Designing a minibinder against TsaE

The starting design is a 93-residue minibinder that lays a strand and a helix against its target, the tRNA threonylcarbamoyladenosine biosynthesis protein TsaE from the Patescibacteria group.

Target: MNKFQSKNERETFACGESFAQKLTGGEVLALVGDLGAGKTKFLQGLAKGLGVKHKVNSPTFNILKTYQAKKDSQIKTFCHIDAYRLSSDKDLIALGVEEYFQDKNTVTAIEWAEKVRGILPKKVIMIEIEYLDKENRIIKIKKVYN

Starting binder: MRETMTITPPRVSYTVTGPSDPPPREAVARAFRRALRALRDLALALPAELEGRLDYEISARIEEAGGLIRLTVELYFEAVDGQVVTELGARLE

Modelled complex:
């Protein structure tokens, strides 16, 4: 398990960008943390590191967005799922997203993944972002086998 | 359940509407999977002469109102210029 302390949004972004360099394709990232903890900022950094040019925003009404990853790499697609509005792991949208988990050219990031535990694949990279205080965060990254 | 596809370049939208109480969960999930696959396949089938001049995103949302649940899946092409949007529209027709 890796731990990183972040002092501000810029450092949280940089953490995501650096972590993207460790990805080879097919990974499913489960992001957990309180509202405002920095999950979306981490994902914006991650998306940049994967060569996504389109702006990645916290989706207010969208549950899923996919983007082209524009690097000469095996990773061609970044799939962003935000489960905040979902009520259970058997939610209708969850049944459809498993196709992305099996694609070796896709990196999938799921915010609020605890709400959809039932659809998570056996191997998941858990990314927990917790407050230390108002400005500081702890980012924990570990592989989880279900 | 009702399904509607709307093509308005640079967007293609697929909407599924059904009752919300109780929702026919399996039928809605199957319709969503079909829509997501179809739009993904459409995005991946673009000819090479458009490659590099287009980005795309696929999004999905769920809305509940008036006893209905509505699922919308949308393919949006982000083009580097307006000529690309016109070319895209011609190919989707």

The binder's third strand pairs with a target strand, joining I58 to target T66 and A60 to target I63 and L64 through backbone hydrogen bonds. Its first helix rests F32 on target I93 and G96, while R37 and R40 form salt bridges with target E99 and D103, respectively.

All structures and binding effects here come from computation, not experiment. Each round mutates the parent sequence, meaning the best design so far. Residues are the binder's unless assigned to the target.

Q: What does L36Y/A60E do to the starting design?

A: It underperforms badly in silico, with no reliable pose. Both L36 and A60 meet target L64 in the parent sequence, so the larger replacements may crowd the strand pairing.

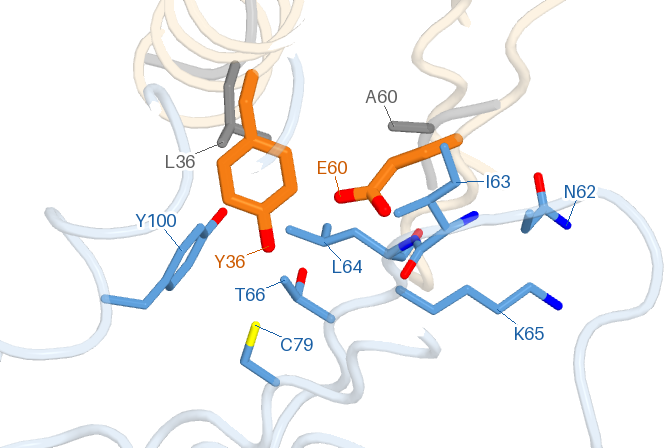
L36Y/A60E overlaid on the earlier pose, with old side chains gray, new ones orange and target residues, including I63, L64 and Y100, blue. Throughout, dashed lines are the polar contacts of just the one model drawn; a bond that most other predictions lack is treated as absent in the text.

Q: How does I58L/E74D fare?

A: It comes out far ahead in the prediction and becomes the parent sequence. L58 keeps the backbone bond to target T66. F32 replaces A29 and R33 in contacting target L95, and Y56 gains target Y67. Position 74 makes no lasting contact, so leucine's shape may be settling the interface, though neither mutation is tested alone.

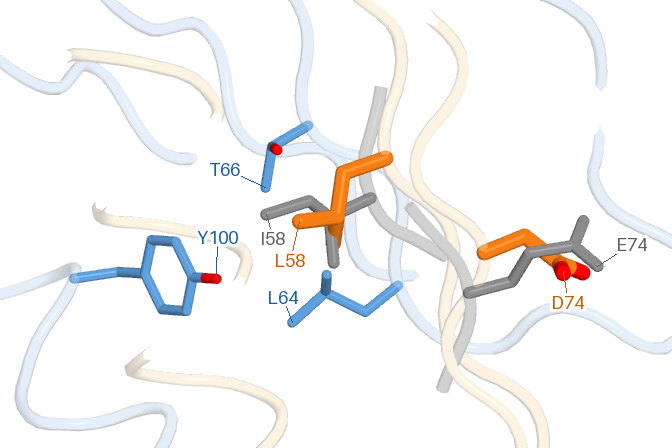
I58L/E74D, shown with target L64, T66 and Y100.

Q: What follows from R25E/E57N?

A: The pair is predicted to be very damaging, and the binder cannot be placed confidently. R25 had a salt bridge with target D91, and E57 with target K65. Reversing one charge and removing the other plausibly spoils both attractions.

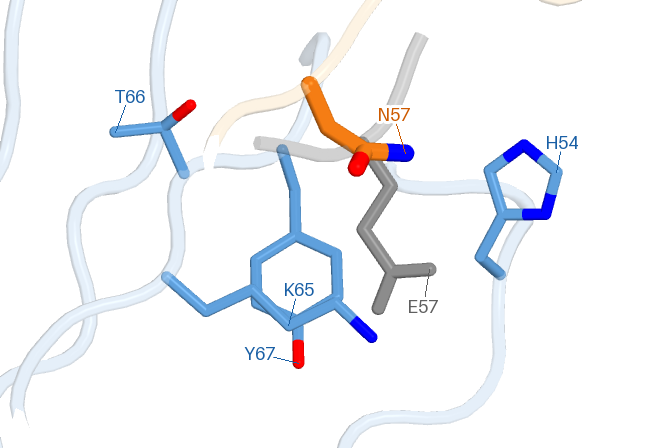
E57N beside target H54, K65 and Y67.

Q: And A60G/R61H, in the pairing strand?

A: This falls far behind in the prediction, without a dependable pose. A60 packed against target L64 and R61 against target N62. Glycine can still form backbone bonds, but it lacks alanine's methyl group and may loosen the strand.

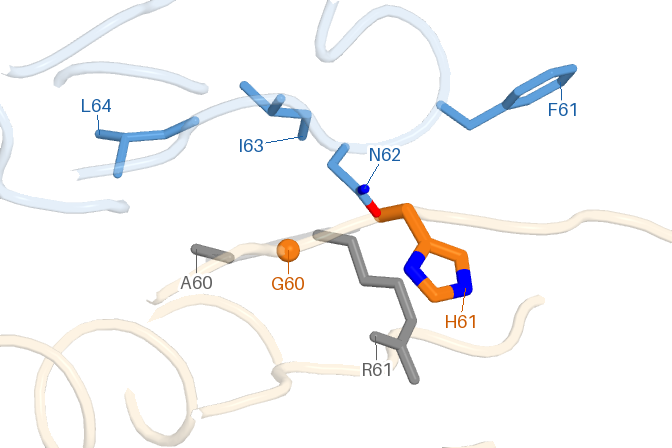
A60G/R61H with target N62, I63 and L64.

Q: What is the effect of L54P/D55G/Y56R?

A: It strongly underperforms in silico. Y56 packed against target Y67 and Q68 and hydrogen-bonded to target Y67 and T77, whereas arginine only grazes the area. Proline, which has no backbone NH, loses L54's bond to target Q68. New contacts from P54 and G55 to target H54 apparently cannot compensate.

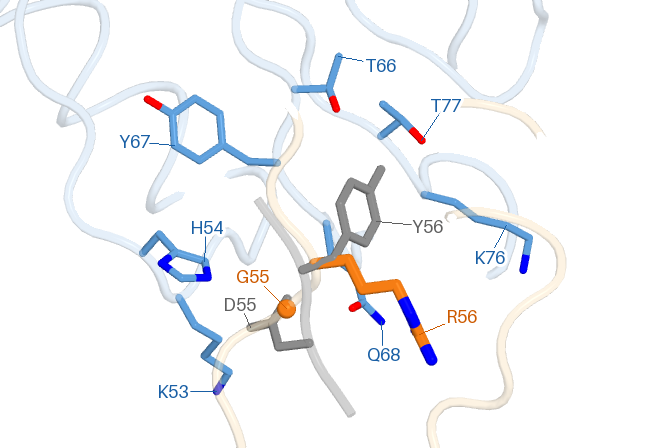
D55G/Y56R among target H54, Y67, Q68 and T77.

Q: How about R40F/E57H/I62H?

A: The predicted damage is severe, and no clear pose emerges. R40 bridged to target E99 and D103, E57 bridged to target K65, and I62 lay against target I63 and D91. Rings probably replace those charges and that packing poorly.

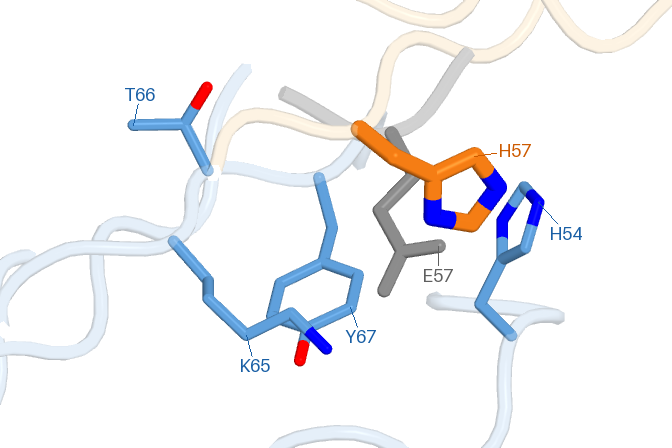
E57H overlaid on the earlier pose, near target K65 and Y67.

Q: Where does R40E/E57A land?

A: Far behind in the prediction, with its placement uncertain. E40 would face the acidic target E99 and D103, suggesting repulsion, and alanine cannot supply E57's salt bridge to target K65.

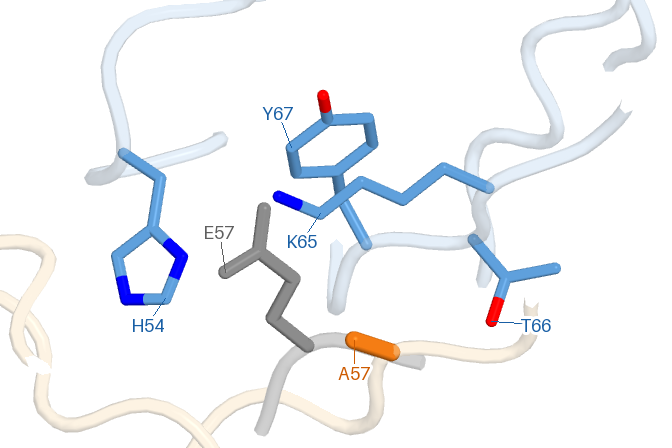
E57A with target H54, K65 and Y67.

Q: What happens with R33S/E57S/L58Q?

A: It underperforms by a wide margin in silico. Q58 keeps the backbone pairing and adds a hydrogen bond to target Y100, but the serines give up salt bridges to target E98, E99 and K65. The pose shifts and R25 and R37 lose their bridges too, which likely outweighs the new contacts.

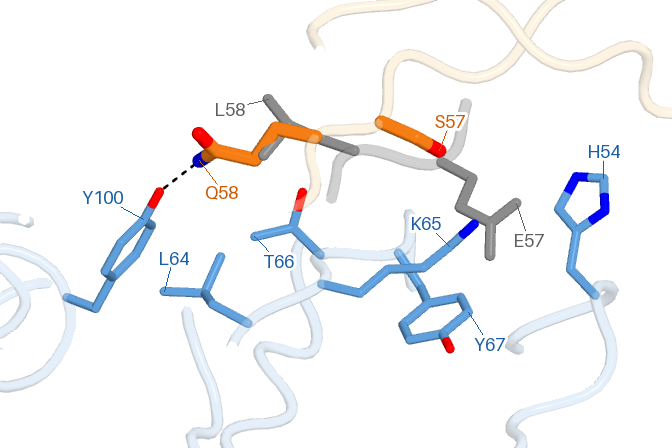
E57S/L58Q beside target K65, T66 and Y100.

Q: Does S59H/R61K change anything?

A: It is predicted to be tolerated, about level with the parent sequence, and is not kept. H59 still meets target K65, while K61 only brushes target F61 and N62. E57 loses its bridge to target K65 as I62 gains target L95, so that bridge seems not always essential.

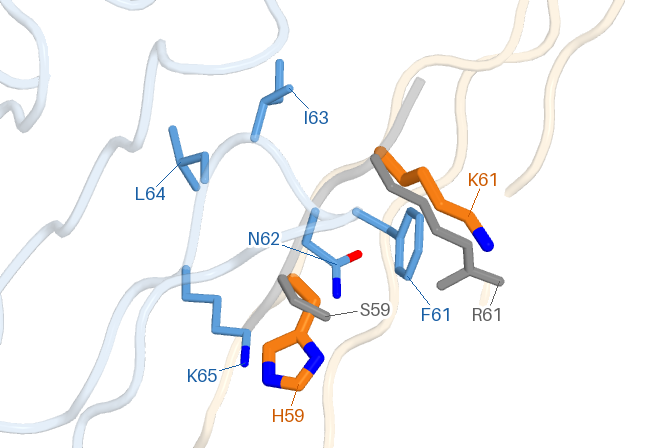
S59H/R61K with target F61, N62 and K65.

Q: What does F32Y/E78D bring?

A: A large setback in the prediction, with no trustworthy pose. Tyrosine adds a hydroxyl to the ring that met nonpolar target L95, and aspartate may be too short for E78's hydrogen bond to target H54. Either could be responsible.

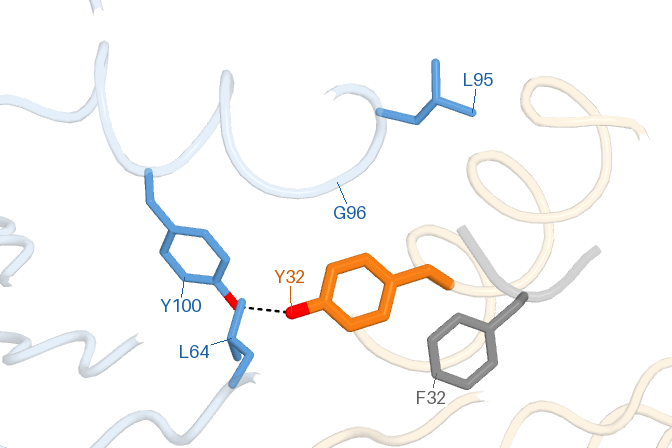
F32Y near target L64, L95 and Y100.

Q: How does Y56R/L58I/S59L compare?

A: It underperforms heavily in silico and finds no convincing pose. It reverses the earlier I58L, enlarges S59 beside target N62 and K65, and removes the ring that lay on target Y67 and Q68. Both variants with Y56R fare poorly, suggesting that the tyrosine matters.

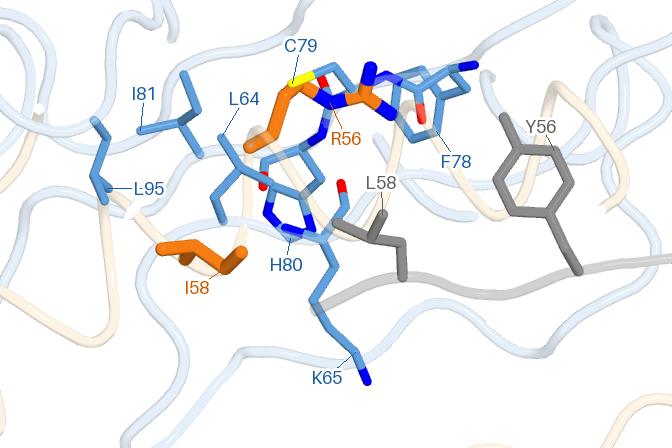
Y56R/L58I overlaid on the earlier pose, with target L64, K65 and C79.

Q: What about R37N/A60D/R61M?

A: These mutations are predicted to be highly damaging, leaving the pose unresolved. Asparagine lacks the charge that linked R37 to target E99, aspartate puts a charge by nonpolar target L64, and methionine replaces the arginine on target N62. Every replacement of A60 has fared poorly, though always alongside other mutations.

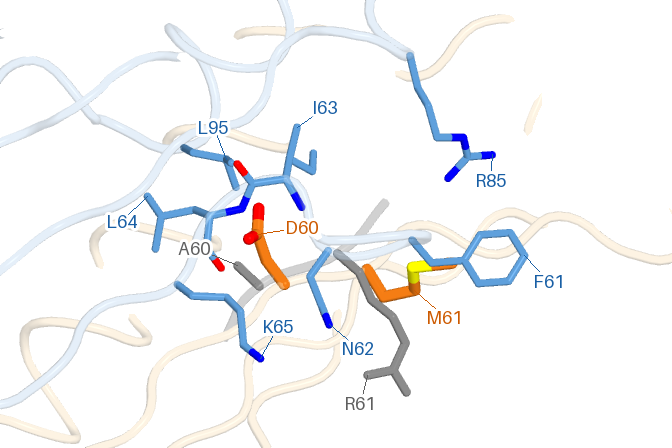
A60D/R61M overlaid on the earlier pose, near target N62, I63 and L64.

Q: What results from F32Y/D55R/E78K?

A: The variant comes out far behind in the prediction and has no reliable placement. D55 touched target Q68 and E78 bonded to target H54, so making both positive may repel nearby target K53. The recurring F32Y is also a suspect.

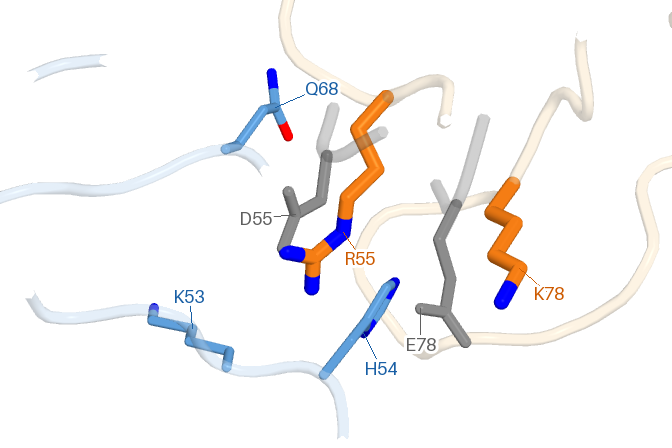
D55R/E78K with target K53, H54 and Q68.

Q: How does P24S/P47A/V80E perform?

A: It outperforms the parent sequence in silico and replaces it. Positions 24 and 80 make no lasting contact here, and A47, like the proline before it, only skims target Q68. D55 gains a hydrogen bond to target Q68, so the benefit may be indirect.

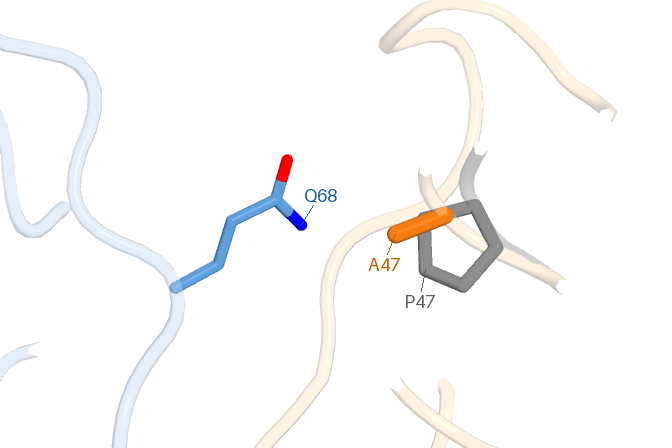
P47A beside target Q68.

Q: And F32Q/R40M/L44E, along the helix?

A: The set is predicted to be very damaging. Q32 still touches target L95, but M40 loses the salt bridge to target E99 and most of the packing on target Y100. R33 also loses its bridge to target E99, and E44 drops a faint contact with target T77. A less positive helix probably suits this acidic surface poorly.

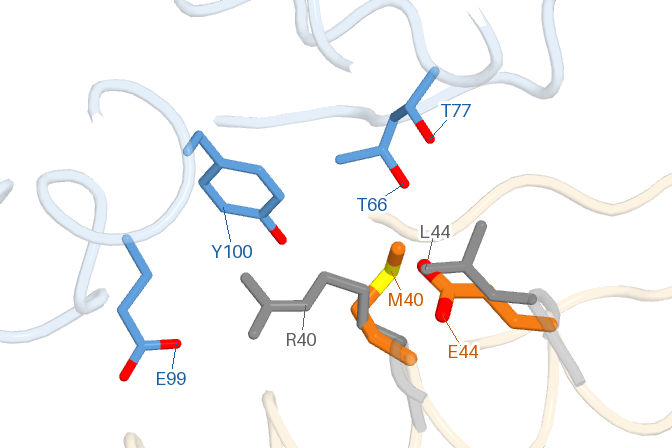
R40M/L44E with target T77, E99 and Y100.

Q: What does L50F/E51P/A79P do?

A: It is predicted to be advantageous and is carried forward. None of these positions steadily touches the target before or after, so contacts do not explain the gain. The prolines may stiffen the binder.

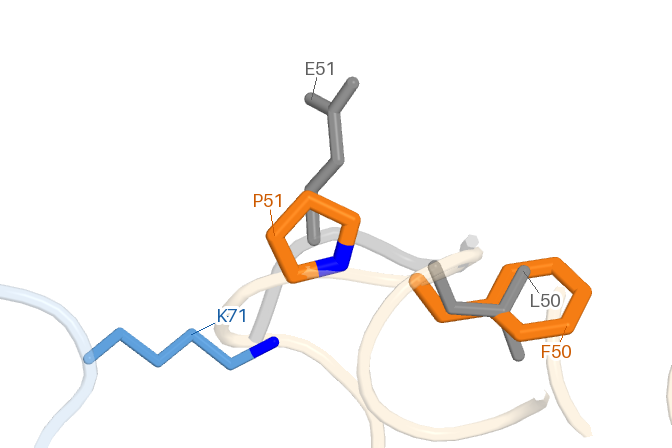
L50F/E51P, shown with target K71.

Q: How does L54E/D55S turn out?

A: It comes out behind in the prediction. Both positions lose their hydrogen bonds to target Q68. S55 bonds to target H54 instead, and Y56 gains backbone bonds to target Q68, but the exchange appears unfavorable.

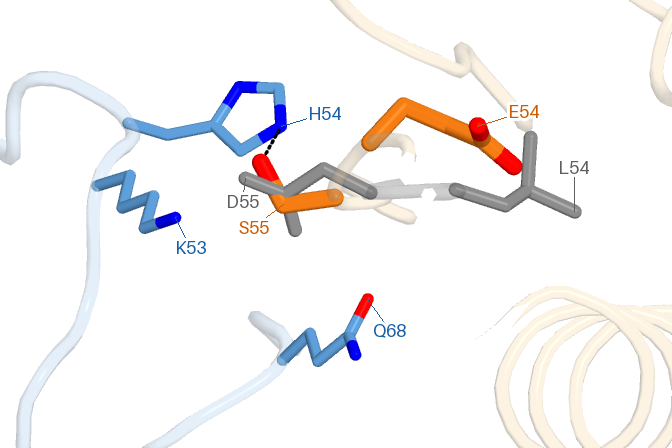
L54E/D55S near target K53, H54 and Q68.

Q: What comes of D55R/E57F/I62F?

A: It underperforms sharply in silico. F57 lies against target H54, K65 and Y67, and F62 against target I63 and L86. However, the salt bridge to target K65 goes, as do the bonds from positions 54 and 55 to target Q68. Aromatic packing seems a poor substitute for this polar network.

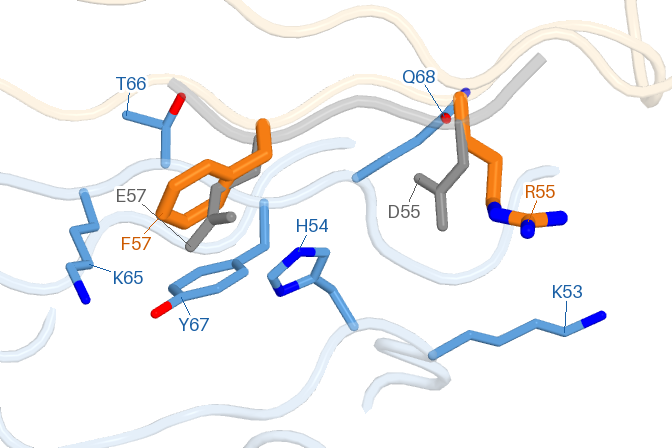
D55R/E57F among target H54, K65, Y67 and Q68.

The best design combines I58L/E74D, P24S/P47A/V80E and L50F/E51P/A79P. It comes out far ahead of the start in the prediction, with a confidently modelled interface.

Final binder: MRETMTITPPRVSYTVTGPSDPPSREAVARAFRRALRALRDLALALAAEFPGRLDYELSARIEEAGGLIRLTVDLYFEPEDGQVVTELGARLE

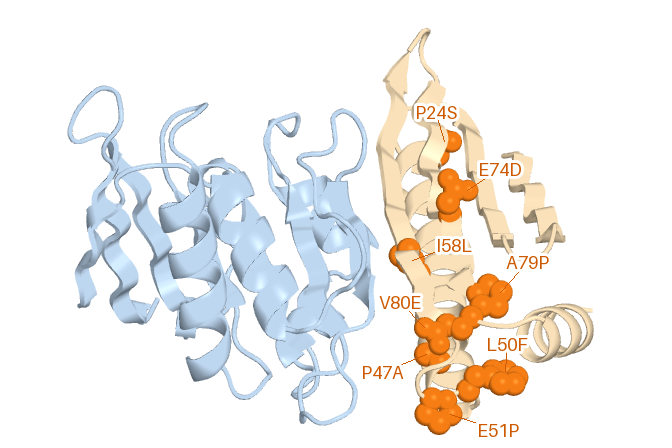
The final complex, with the target pale blue, the binder pale orange and side chains that differ from the start as orange spheres.

Against TsaE, the predictions favor a strand that pairs through L58 and A60 with target T66, I63 and L64. They favor leucine at 58, small alanine at 60, tyrosine at 56 against target Y67 and Q68, and isoleucine at 62 against target I63. Acidic side chains suit the neighboring polar patch, where D55 bonds to target Q68, E57 bridges to target K65, E78 meets target H54 and, in the final model, E80 bridges to target K53.

On the helix, they favor phenylalanine at 32 against target L95, and arginines at 25, 33, 37 and 40 facing target D91, E98 and E99. They disfavor removing or reversing these charges, putting glycine or acids at 60, and making 32 more polar. Because the mutations come in groups, these preferences are inferences, but every predicted gain leaves the main contact residues nearly unchanged and mostly alters positions outside them.